# Notebook: an antibody Fv on the helical face of a phosphoserine transaminase

## The starting design and how it sat

The target was phosphoserine transaminase from Bacteroidota, an enzyme of serine biosynthesis; the sequence used may be only one domain of it. The binder was an antibody Fv, a heavy chain (H:) paired with a light chain (L:). Binder residues carry those prefixes, target residues are called target residues, and numbering runs sequentially along each chain.

Target sequence: MPISQASFVGGVQEMEKRNEEKGRTLYNEIDTNPLFKGTTAVEDRSLMNPTFVMNKPEMENEFAKFAEEQGLNGILGHRSVGGFRTSTYNAMPLESVQHLVWVMQEFAKTHA

Starting design, VH then VL: VH: EVKLQESGPGLVAPSQSLSITCTVSGFSLSTHPVNWVRQPPGKGLEWLGMIYKSGRTVYNSALKSRLSISKDNSKSQVFLKMNSLQTDDTARYYCARDSKGPFPFGLEYWGQGTSVTVSS VL: DIELTQSPASLAVSLGQRATISCRASKSLTHVGLQLLFWYQQKPGQPPKLLIYLGSKRASGVPDRFWGSGSGTDFTLNIHPVEEEDAATYYCQHYDPGQITFGAGTKLEIK

This is the structural model for those sequences.
């Protein structure tokens, strides 16, 4: 495997910065929104596939439907065991993460 | 190729009801919402409402009491009904679909519209 | 409900010059860094055509001479250089979940 580390350093570092911004954007909302909470300890959090649940689990189906209506199917998955999983890494644009965060905020305005 | 086509009555008497059909092709009504927009002659665009893939509807608050949107997924048709027509409901009526991809905010696909005149 | 005010209502611009069209909102359209503002072009006898989404991103097939900018309550559509085929009415549009609002339109004429 003769690939130089120098040839990957700029690309990997830039991708890491984008993933960090996406992760920070989403986790900040998970941590501050009154309807949601994280499922992992802060120190164990992944930037790749953040997960979260709702503080009132009975609201999950309604939120999932609201998010689907807003076109979030490509970033947000409603898990069969409860809770949500997101795909925030690599080619997922920051705007799609911002969209999810905005939808979470809008849902809270009408359901908190 | 995404296409939408409206068909309606053309001429309607005041106080009667309007029914318009939007026939779609190149996509499924189970995967995309459809919006209704009208434009009076020489005037701007007015959003009327939309139907989500689930069948849930939302309406322009100013017109909500007179509007009903429904669909038949198997026929690829969306229906607009508006009651109690007045002459100022004269307009070209469009159906439109959201854009492709992760940002379904803009109305990228439009029908040609159908002209409706409300007159005695 | 959000009100969108477009200005001017109409303008006439010479070929090759810049046209600038304003859309002002009654409250901020910036949410989590997203600019939820869209621009459409409508030529006589045609349906509207989406030009700009999310404040500044060009829709597919839209030439570089069209660009949007702005944030918060103040947005602009710019056309430079203006060409003959740009004679049309331009609309801004805002999206909220369950609500779409259009501006009143700006008519562009080529003089």
């Amino acid at each position: 495997m003769p690939i130089s580390q120098a040839s990957f350093v700029g690309g990997v570092q830039e991708m890491e910065k984008r993933n960090e911004e996406k992760g920070r954007t989403l986790y900040n909302e998970i941590d501050t929104n009154p309807l949601f909470k994280g499922t992992t300890a802060v120190e164990d959090r992944s930037l790749m596939n953040p997960t979260f649940v709702m503080n009132k689990p009975e609201m999950e189906n309604e939120f999932a439907k609201f998010a689907e209506e807003q076109g979030l199917n490509g970033i947000l998955g409603h898990r069969s065991v409860g809770g949500f999983r997101t795909s925030t890494y690599n080619a997922m644009p920051l705007e799609s993460v911002q969209h999810l965060v905005w939808v979470m905020q809008e849902f809270a305005k009408t359901h908190a | 190729e995404v296409k939408l086509q409206e068909s309606g009555p053309g001429l309607v008497a005041p106080s009667q009801s309007l029914s318009i059909t939007c026939t779609v092709s190149g996509f499924s009504l189970s995967t995309h919402p459809v919006n209704w927009v009208r434009q009076p002659p020489g005037k701007g665009l007015e959003w009327l409402g939309m139907i989500y893939k689930s069948g849930r509807t939302v309406y322009n608050s100013a017109l909500k009491s007179r509007l009903s949107i429904s669909k038949d997924n198997s026929k690829s048709q969306v229906f607009l009904k508006m009651n109690s027509l007045q002459t100022d409901d004269t307009a070209r009526y469009y159906c439109a679909r959201d854009s492709k991809g992760p940002f379904p905010f803009g109305l990228e696909y439009w029908g040609q519209g159908t002209s409706v005149t409300v007159s005695s | 409900d959000i009100e969108l005010t477009q200005s001017p209502a109409s303008l006439a611009v010479s070929l090759g010059q810049r046209a600038t069209i304003s859309c002002r909102a009654s409250k901020s359209l910036t949410h989590v860094g997203l600019q939820l503002l869209f621009w459409y072009q409508q030529k006589p006898g045609q349906p509207p055509k989406l030009l700009i989404y999310l404040g500044s991103k060009r829709a597919s097939g839209v030439p570089d001479r069209f660009w949007g900018s702005g944030s918060g309550t103040d947005f602009t559509l710019n056309i430079h250089p203006v060409e003959e085929e740009d004679a049309a009415t331009y609309y801004c549009q805002h999206y909220d979940p369950g609500q779409i609002t259009f501006g009143a339109g700006t008519k562009l004429e080529i003089k």

The Fv sat on two helical stretches of the target, one around F66 to Q70 and the other from E95 to E106. CDR-H2 faced the first: H:Y52 lay against target E69, H:K53 against target E68, and H:R56 formed a salt bridge with target E69. In CDR-H3, H:F103 touched target P93 and E95, while H:F105 covered target H99 and W102.

The light chain took the rest of the second helix. From CDR-L1, L:H31 and L:L36 rested on target W102, L:L34 met target E95, Q98 and H99, and L:V32 touched target Q98, V101 and W102 while its backbone hydrogen-bonded to Q98. L:K57 paired with target E95. In CDR-L3, L:Y95 hydrogen-bonded to target Q70 and lay on W102, and L:P97 nestled among target F66, Q70, W102 and E106.

Everything reported here, poses and effects alike, was computed from predicted structures and judged at the interface; nothing was measured.

## CDR-L1 and CDR-L3 around target W102

The first round made the substitution L:H31T, in CDR-L1. It was a better predicted binder than the starting design and became the current lead. Histidine had rested on target W102, and the smaller threonine still did. L:L34 lost its touch on target H99. Threonine may simply have fitted beside the tryptophan with less bulk, though the contacts alone do not explain the gain.

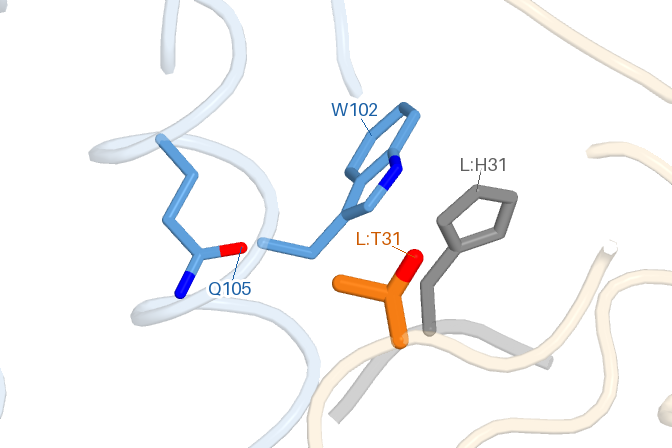
Close-up of L:H31T, with the old side chain in gray, the new one in orange and target residues W102 and Q105 in blue. Throughout, dashed lines are the polar contacts of just the one model drawn; some don't hold up in repeat predictions, and the text doesn't count them.

The next round tested L:P97S, in CDR-L3. This was predicted to weaken binding greatly, so the current lead stayed. Proline had filled a site between target F66, Q70, W102 and E106. Serine gave up all of those contacts for a hydrogen bond to target K109, and neighboring L:D96 formed a salt bridge with the same lysine. L:Y95 lost its hydrogen bond to target Q70. The likely reason is that small, polar serine could not replace proline's nonpolar surface.

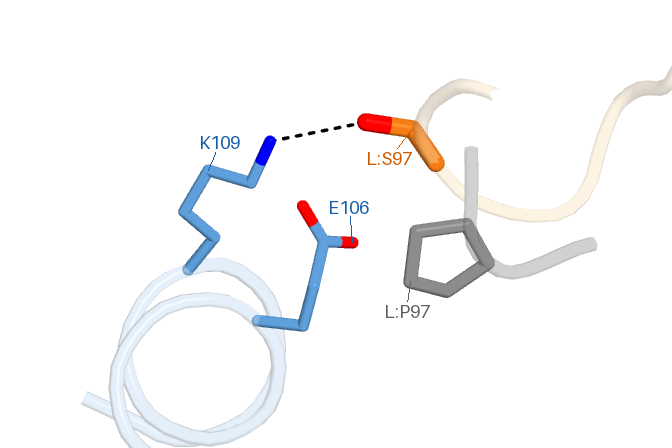
Close-up of L:P97S, with the old binder laid onto the new pose and target residues E106 and K109 drawn.

## CDR-H3 F103 and CDR-L1 G33

This round paired H:F103T with L:G33Y. The double variant ranked worse than the current lead and was not kept. H:F103 had covered target E95 and H99; threonine reached only H99. L:G33 had hardly met target Q98, whereas tyrosine lay against target T25, Q98 and V101. Meanwhile L:V32 lost its backbone hydrogen bond to Q98 and its contact with V101. Tyrosine's bulk may have displaced its neighbor, but the round cannot divide the loss between the two substitutions.

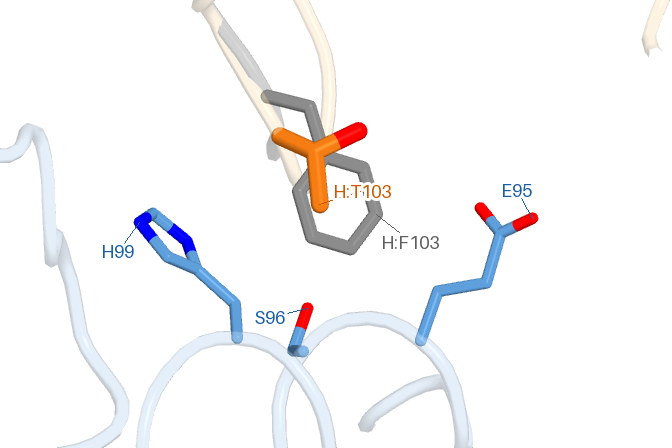
Close-up of H:F103T, with target residues E95, S96 and H99 drawn.

## CDR-H2 R56 and its partners

H:R56N and L:P97R were made together, and the pair was predicted to diminish binding severely. The current lead stood. In it, H:R56 held a salt bridge with target E69 and L:P97 sat among F66, Q70, W102 and E106. The variant could not be placed on the target with confidence, so no new contacts can be read. Asparagine has no charge to offer E69, which may have contributed, but position 97 changed too.

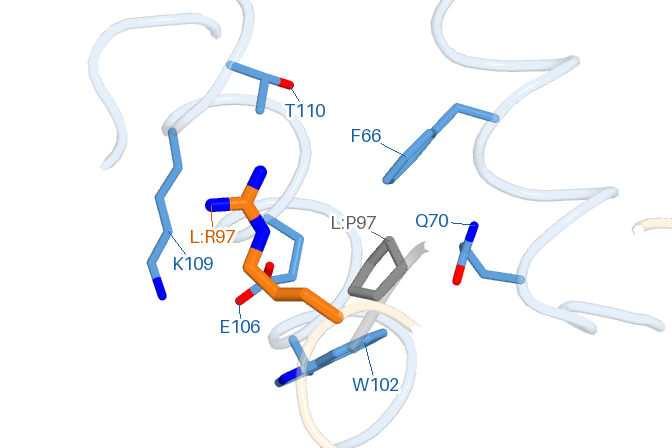
Close-up of L:P97R, with target residues F66, Q70, W102, E106, K109 and T110 drawn.

The following round joined H:R56N to H:F105Y. It ranked far lower than the current lead, which was kept. Again the salt bridge to target E69 was at stake, this time alongside H:F105, which lay against target Q70. The prediction gave no trustworthy placement. Loss of the arginine's charge is a plausible cause, but tyrosine's added hydroxyl in CDR-H3 cannot be excluded.

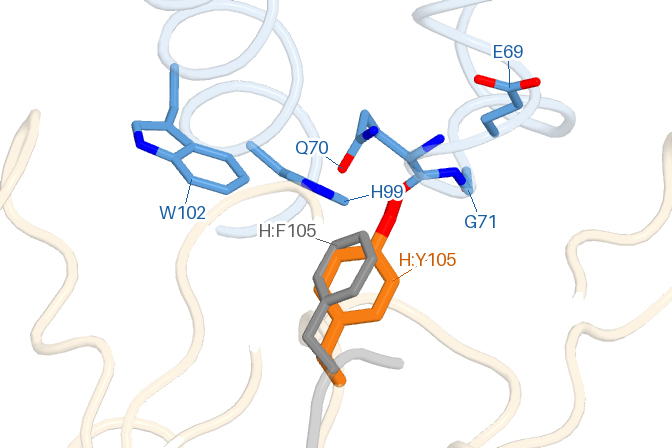
Close-up of H:F105Y, with target residues E69, Q70, G71, H99 and W102 drawn.

Next came H:R56Y with H:P102L. This combination, too, was a much poorer predicted binder, and nothing was carried forward. Tyrosine is large but uncharged, so it could not restore a salt bridge with target E69. H:P102, whose backbone had hydrogen-bonded to target H99, had changed as well. With the pose uncertain once more, the separate effects stay unknown.

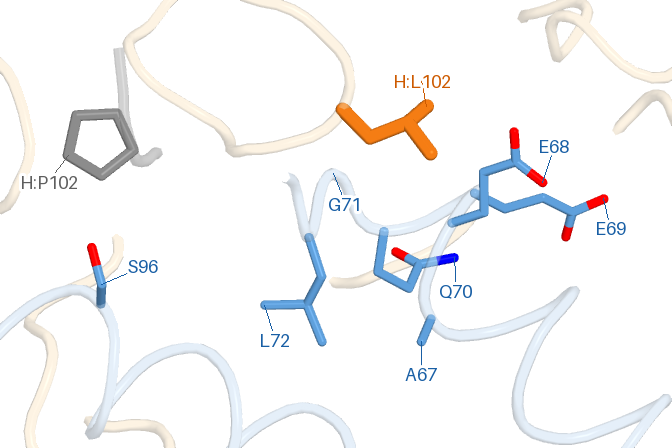
Close-up of H:P102L, with the variant laid onto the earlier design's pose and target residues A67, E68, E69, Q70, G71, L72 and S96 drawn.

## CDR-H3 E108

A single substitution, H:E108D, ranked worse than the current lead and was dropped. Neither side chain made a steady contact with the target. The change that did appear was elsewhere: H:K53 in CDR-H2 lost its salt bridge with target E68. Aspartate keeps the charge on a shorter side chain, so any effect was probably indirect, and the contacts do not show how it arose.

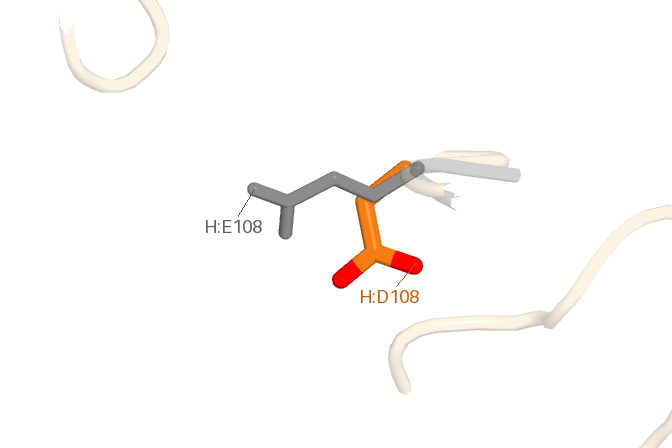
Close-up of H:E108D; no target residue is close enough to be drawn.

## CDR-H2 Y52 and CDR-L1 V32

H:Y52F and L:V32Y were introduced together and were predicted to weaken binding by a large margin, leaving the current lead in place. Phenylalanine still lay on target E69 but lost tyrosine's hydrogen bond to target Q70. At L:32, the backbone hydrogen bond to target Q98 and the contact with V101 survived; tyrosine gained T25 and lost its packing on Q98. Crowding by the much larger side chain is one possible reason, though this pair alone could not assign the loss.

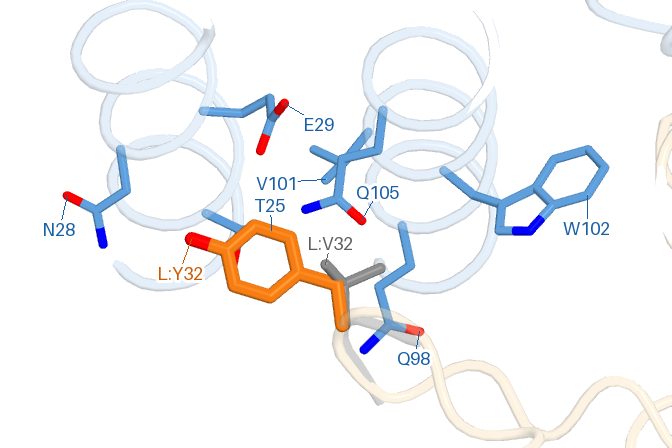
Close-up of L:V32Y, with target residues T25, N28, E29, Q98, V101, W102 and Q105 drawn.

H:Y52F was then tried by itself. It ranked level with the current lead, which was retained. The same hydrogen bond to target Q70 disappeared and the contact with E69 remained, so the aromatic ring seems to matter more here than the hydroxyl. By comparison, the previous round's large loss needed L:V32Y, either alone or in combination.

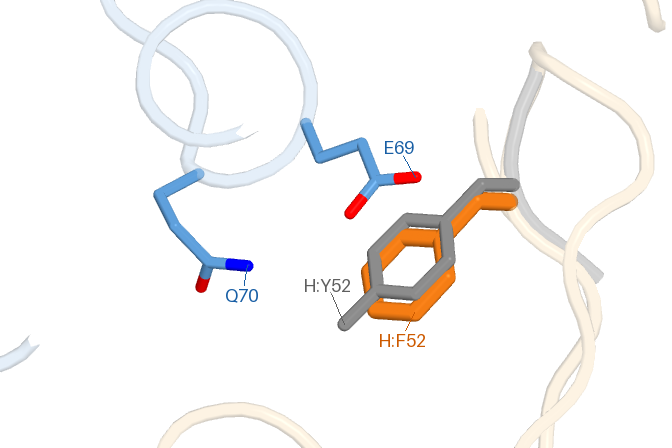
Close-up of H:Y52F, with target residues E69 and Q70 drawn.

## Acidic loop positions H:D98 and L:D96

Here H:D98L was combined with L:D96S, one in each third CDR. The pair was predicted to boost binding, and both substitutions were carried into a new current lead, along with L:H31T. H:D98 had no steady target contact, and neither did its leucine replacement. L:D96 had placed a negative charge near the like charge of target E106; serine removed it. Relief of that repulsion is a reasonable inference, but the two substitutions were never separated. Elsewhere, H:R56 now also lay against target E69, and H:P102 gained target E95 and S96, while H:F103 lost E95.

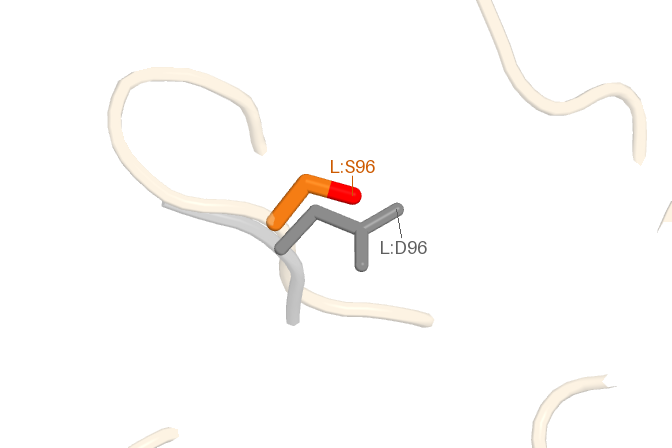
Close-up of L:D96S; no target residue is close enough to be drawn.

## CDR-L3 P97 and nearby light-chain positions

L:R58L and L:P97S were tested on the new lead. Together they ranked far worse and were set aside. L:R58 had no steady target contact, and nor did leucine. At L:97, proline's contacts with target F66, Q70, W102 and E106 gave way to a backbone hydrogen bond to E106. Hydrogen bonds from H:Y52 to target Q70 and from H:S54 to E69 appeared, but H:P102 lost E95 and H99, and H:F103 lost Q98. The new polar contacts evidently did not make up for what was lost.

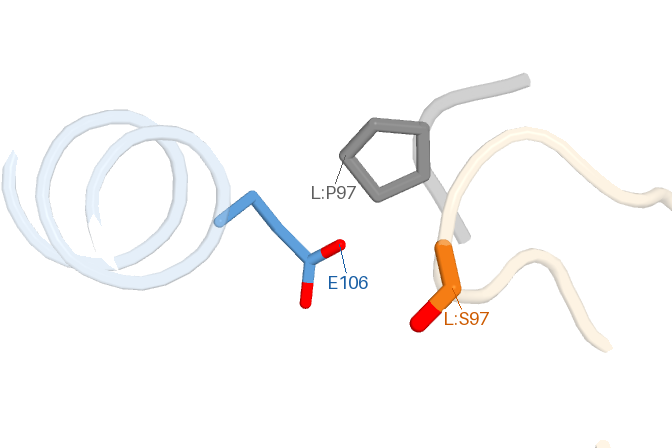
Close-up of L:P97S from the round that also carried L:R58L, with the old binder laid onto the new pose and target residue E106 drawn.

L:P97S was next made alone on the same lead. Its predicted binding was again much weaker, and the lead was unchanged. Serine's backbone hydrogen-bonded to target E106, but the proline's packing was gone. H:S54 gained a hydrogen bond to target E69. On target H99, H:P102 exchanged packing for a backbone hydrogen bond, and H:F103 lost its own backbone hydrogen bond. This isolated the cost of serine at L:97, now seen both with aspartate and with serine at L:96; lost nonpolar contact fits both cases.

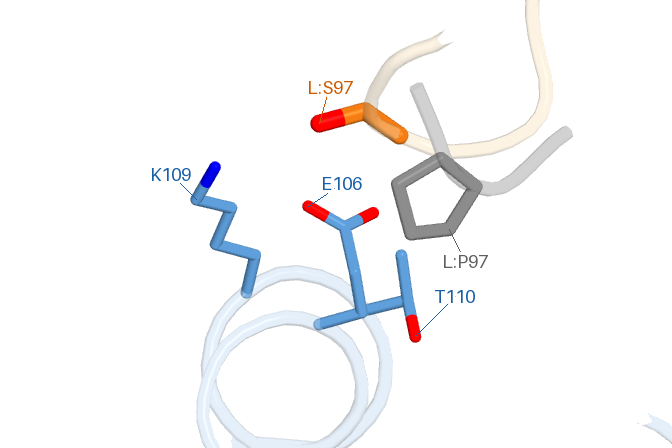
Close-up of L:P97S as a single substitution on the new lead, with the old binder laid onto the new pose and target residues E106, K109 and T110 drawn.

The substitution then returned with a partner, as L:Q35N plus L:P97S. This pair also ranked far lower than the current lead and was rejected. Neither residue at L:35 had a steady target contact. Serine 97 now hydrogen-bonded to target E106 through both backbone and side chain, yet the outcome remained poor. That suggests added polarity does not replace proline's packing at this site, whatever L:Q35N contributed.

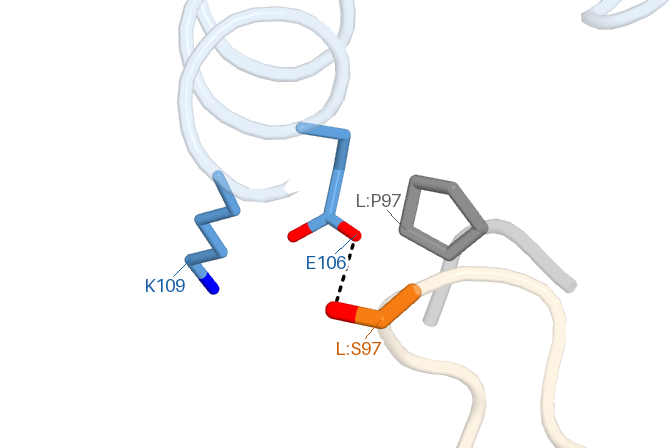
Close-up of L:P97S from the round that also carried L:Q35N, with the old binder laid onto the new pose and target residues E106 and K109 drawn.

## Loop positions L:I100, H:K100 and H:S99

L:I100V was a poorer predicted binder than the current lead and was not adopted. Isoleucine had no steady target contact, and neither did valine. Around it, H:P102 lost its packing on target S96 and H99, and H:F103 lost Q98, while H:Y52 gained a hydrogen bond to Q70 and H:F105 touched H99. Valine is slightly smaller, so a subtle change in loop support is possible, but the contacts do not settle it.

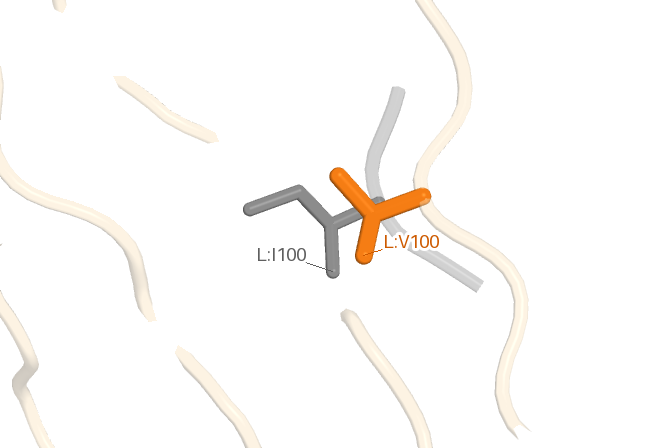
Close-up of L:I100V; no target residue is close enough to be drawn.

With H:K100I, predicted binding was about the same, and the current lead was kept. Lysine had made no steady contact; isoleucine lay against target G71 and N73, and the backbone of neighboring H:G101 hydrogen-bonded to both. In exchange, H:P102 lost its packing on target E95, S96 and H99. These gains and losses may have roughly offset each other.

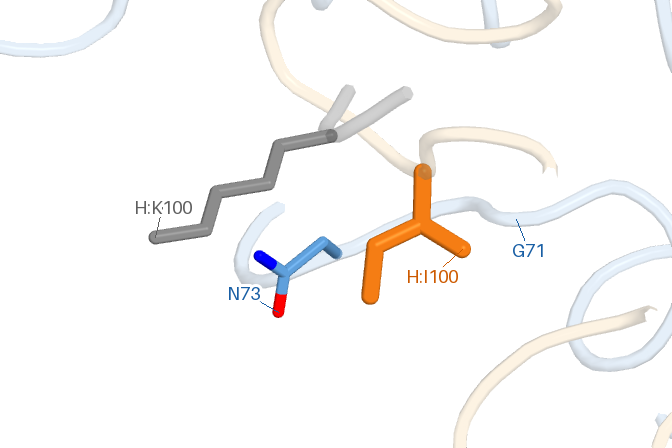
Close-up of H:K100I, with target residues G71 and N73 drawn.

H:S99T likewise left the predicted ranking essentially unchanged, and it was not carried forward. Neither serine nor threonine met the target steadily. H:P102 lost its packing on target H99, a shift with no clear effect. The added methyl group is a small change, consistent with a small effect.

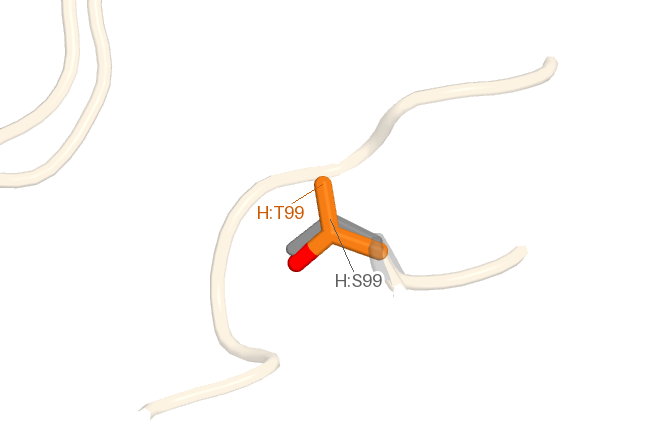
Close-up of H:S99T; no target residue is close enough to be drawn.

## The final interface

The overall best was the lead carrying L:H31T, H:D98L and L:D96S, predicted to bind far better than the starting design.

Final design, VH then VL: VH: EVKLQESGPGLVAPSQSLSITCTVSGFSLSTHPVNWVRQPPGKGLEWLGMIYKSGRTVYNSALKSRLSISKDNSKSQVFLKMNSLQTDDTARYYCARLSKGPFPFGLEYWGQGTSVTVSS VL: DIELTQSPASLAVSLGQRATISCRASKSLTTVGLQLLFWYQQKPGQPPKLLIYLGSKRASGVPDRFWGSGSGTDFTLNIHPVEEEDAATYYCQHYSPGQITFGAGTKLEIK

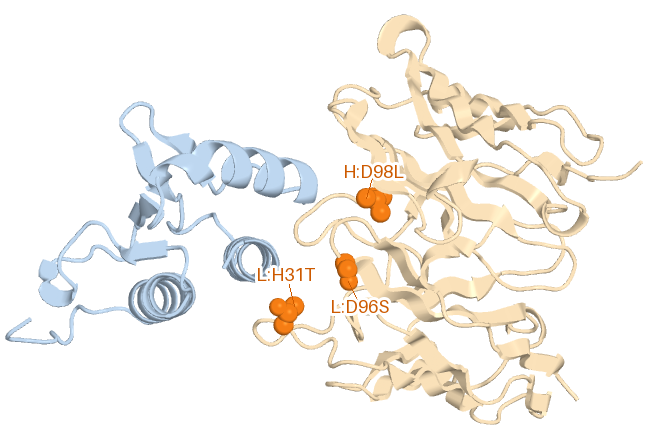
The whole final complex, with the target in pale blue, the binder in pale orange and the side chains that differ from the start shown as orange spheres.

## What this target wants from a binder

The predictions favor a binder that combines nonpolar cover over target W102 with positive charge opposite the target's glutamates. L:97 gave the firmest lesson: keep proline, which fits among F66, Q70, W102 and E106. Serine was predicted to be costly there alone and in pairs, even when it gained hydrogen bonds; arginine failed too, but only alongside another substitution.

In CDR-H2, a basic residue at H:56 is favored opposite target E69. Both uncharged replacements accompanied large predicted losses, though always with a second substitution. H:K53 and L:K57 make similar pairings with target E68 and E95, but were never varied. H:52 appears to need an aromatic ring, and tyrosine and phenylalanine served about equally.

In CDR-L1, threonine is favored over histidine at L:31, and compact valine looks safer than tyrosine at L:32. Keeping phenylalanine at H:103 and H:105 is prudent, since they cover the helix around H99 and W102, but their replacements were tested only in pairs. Finally, avoid negative charge near target E106: serine at L:96 is favored over aspartate, with the reservation that H:D98L arrived with it.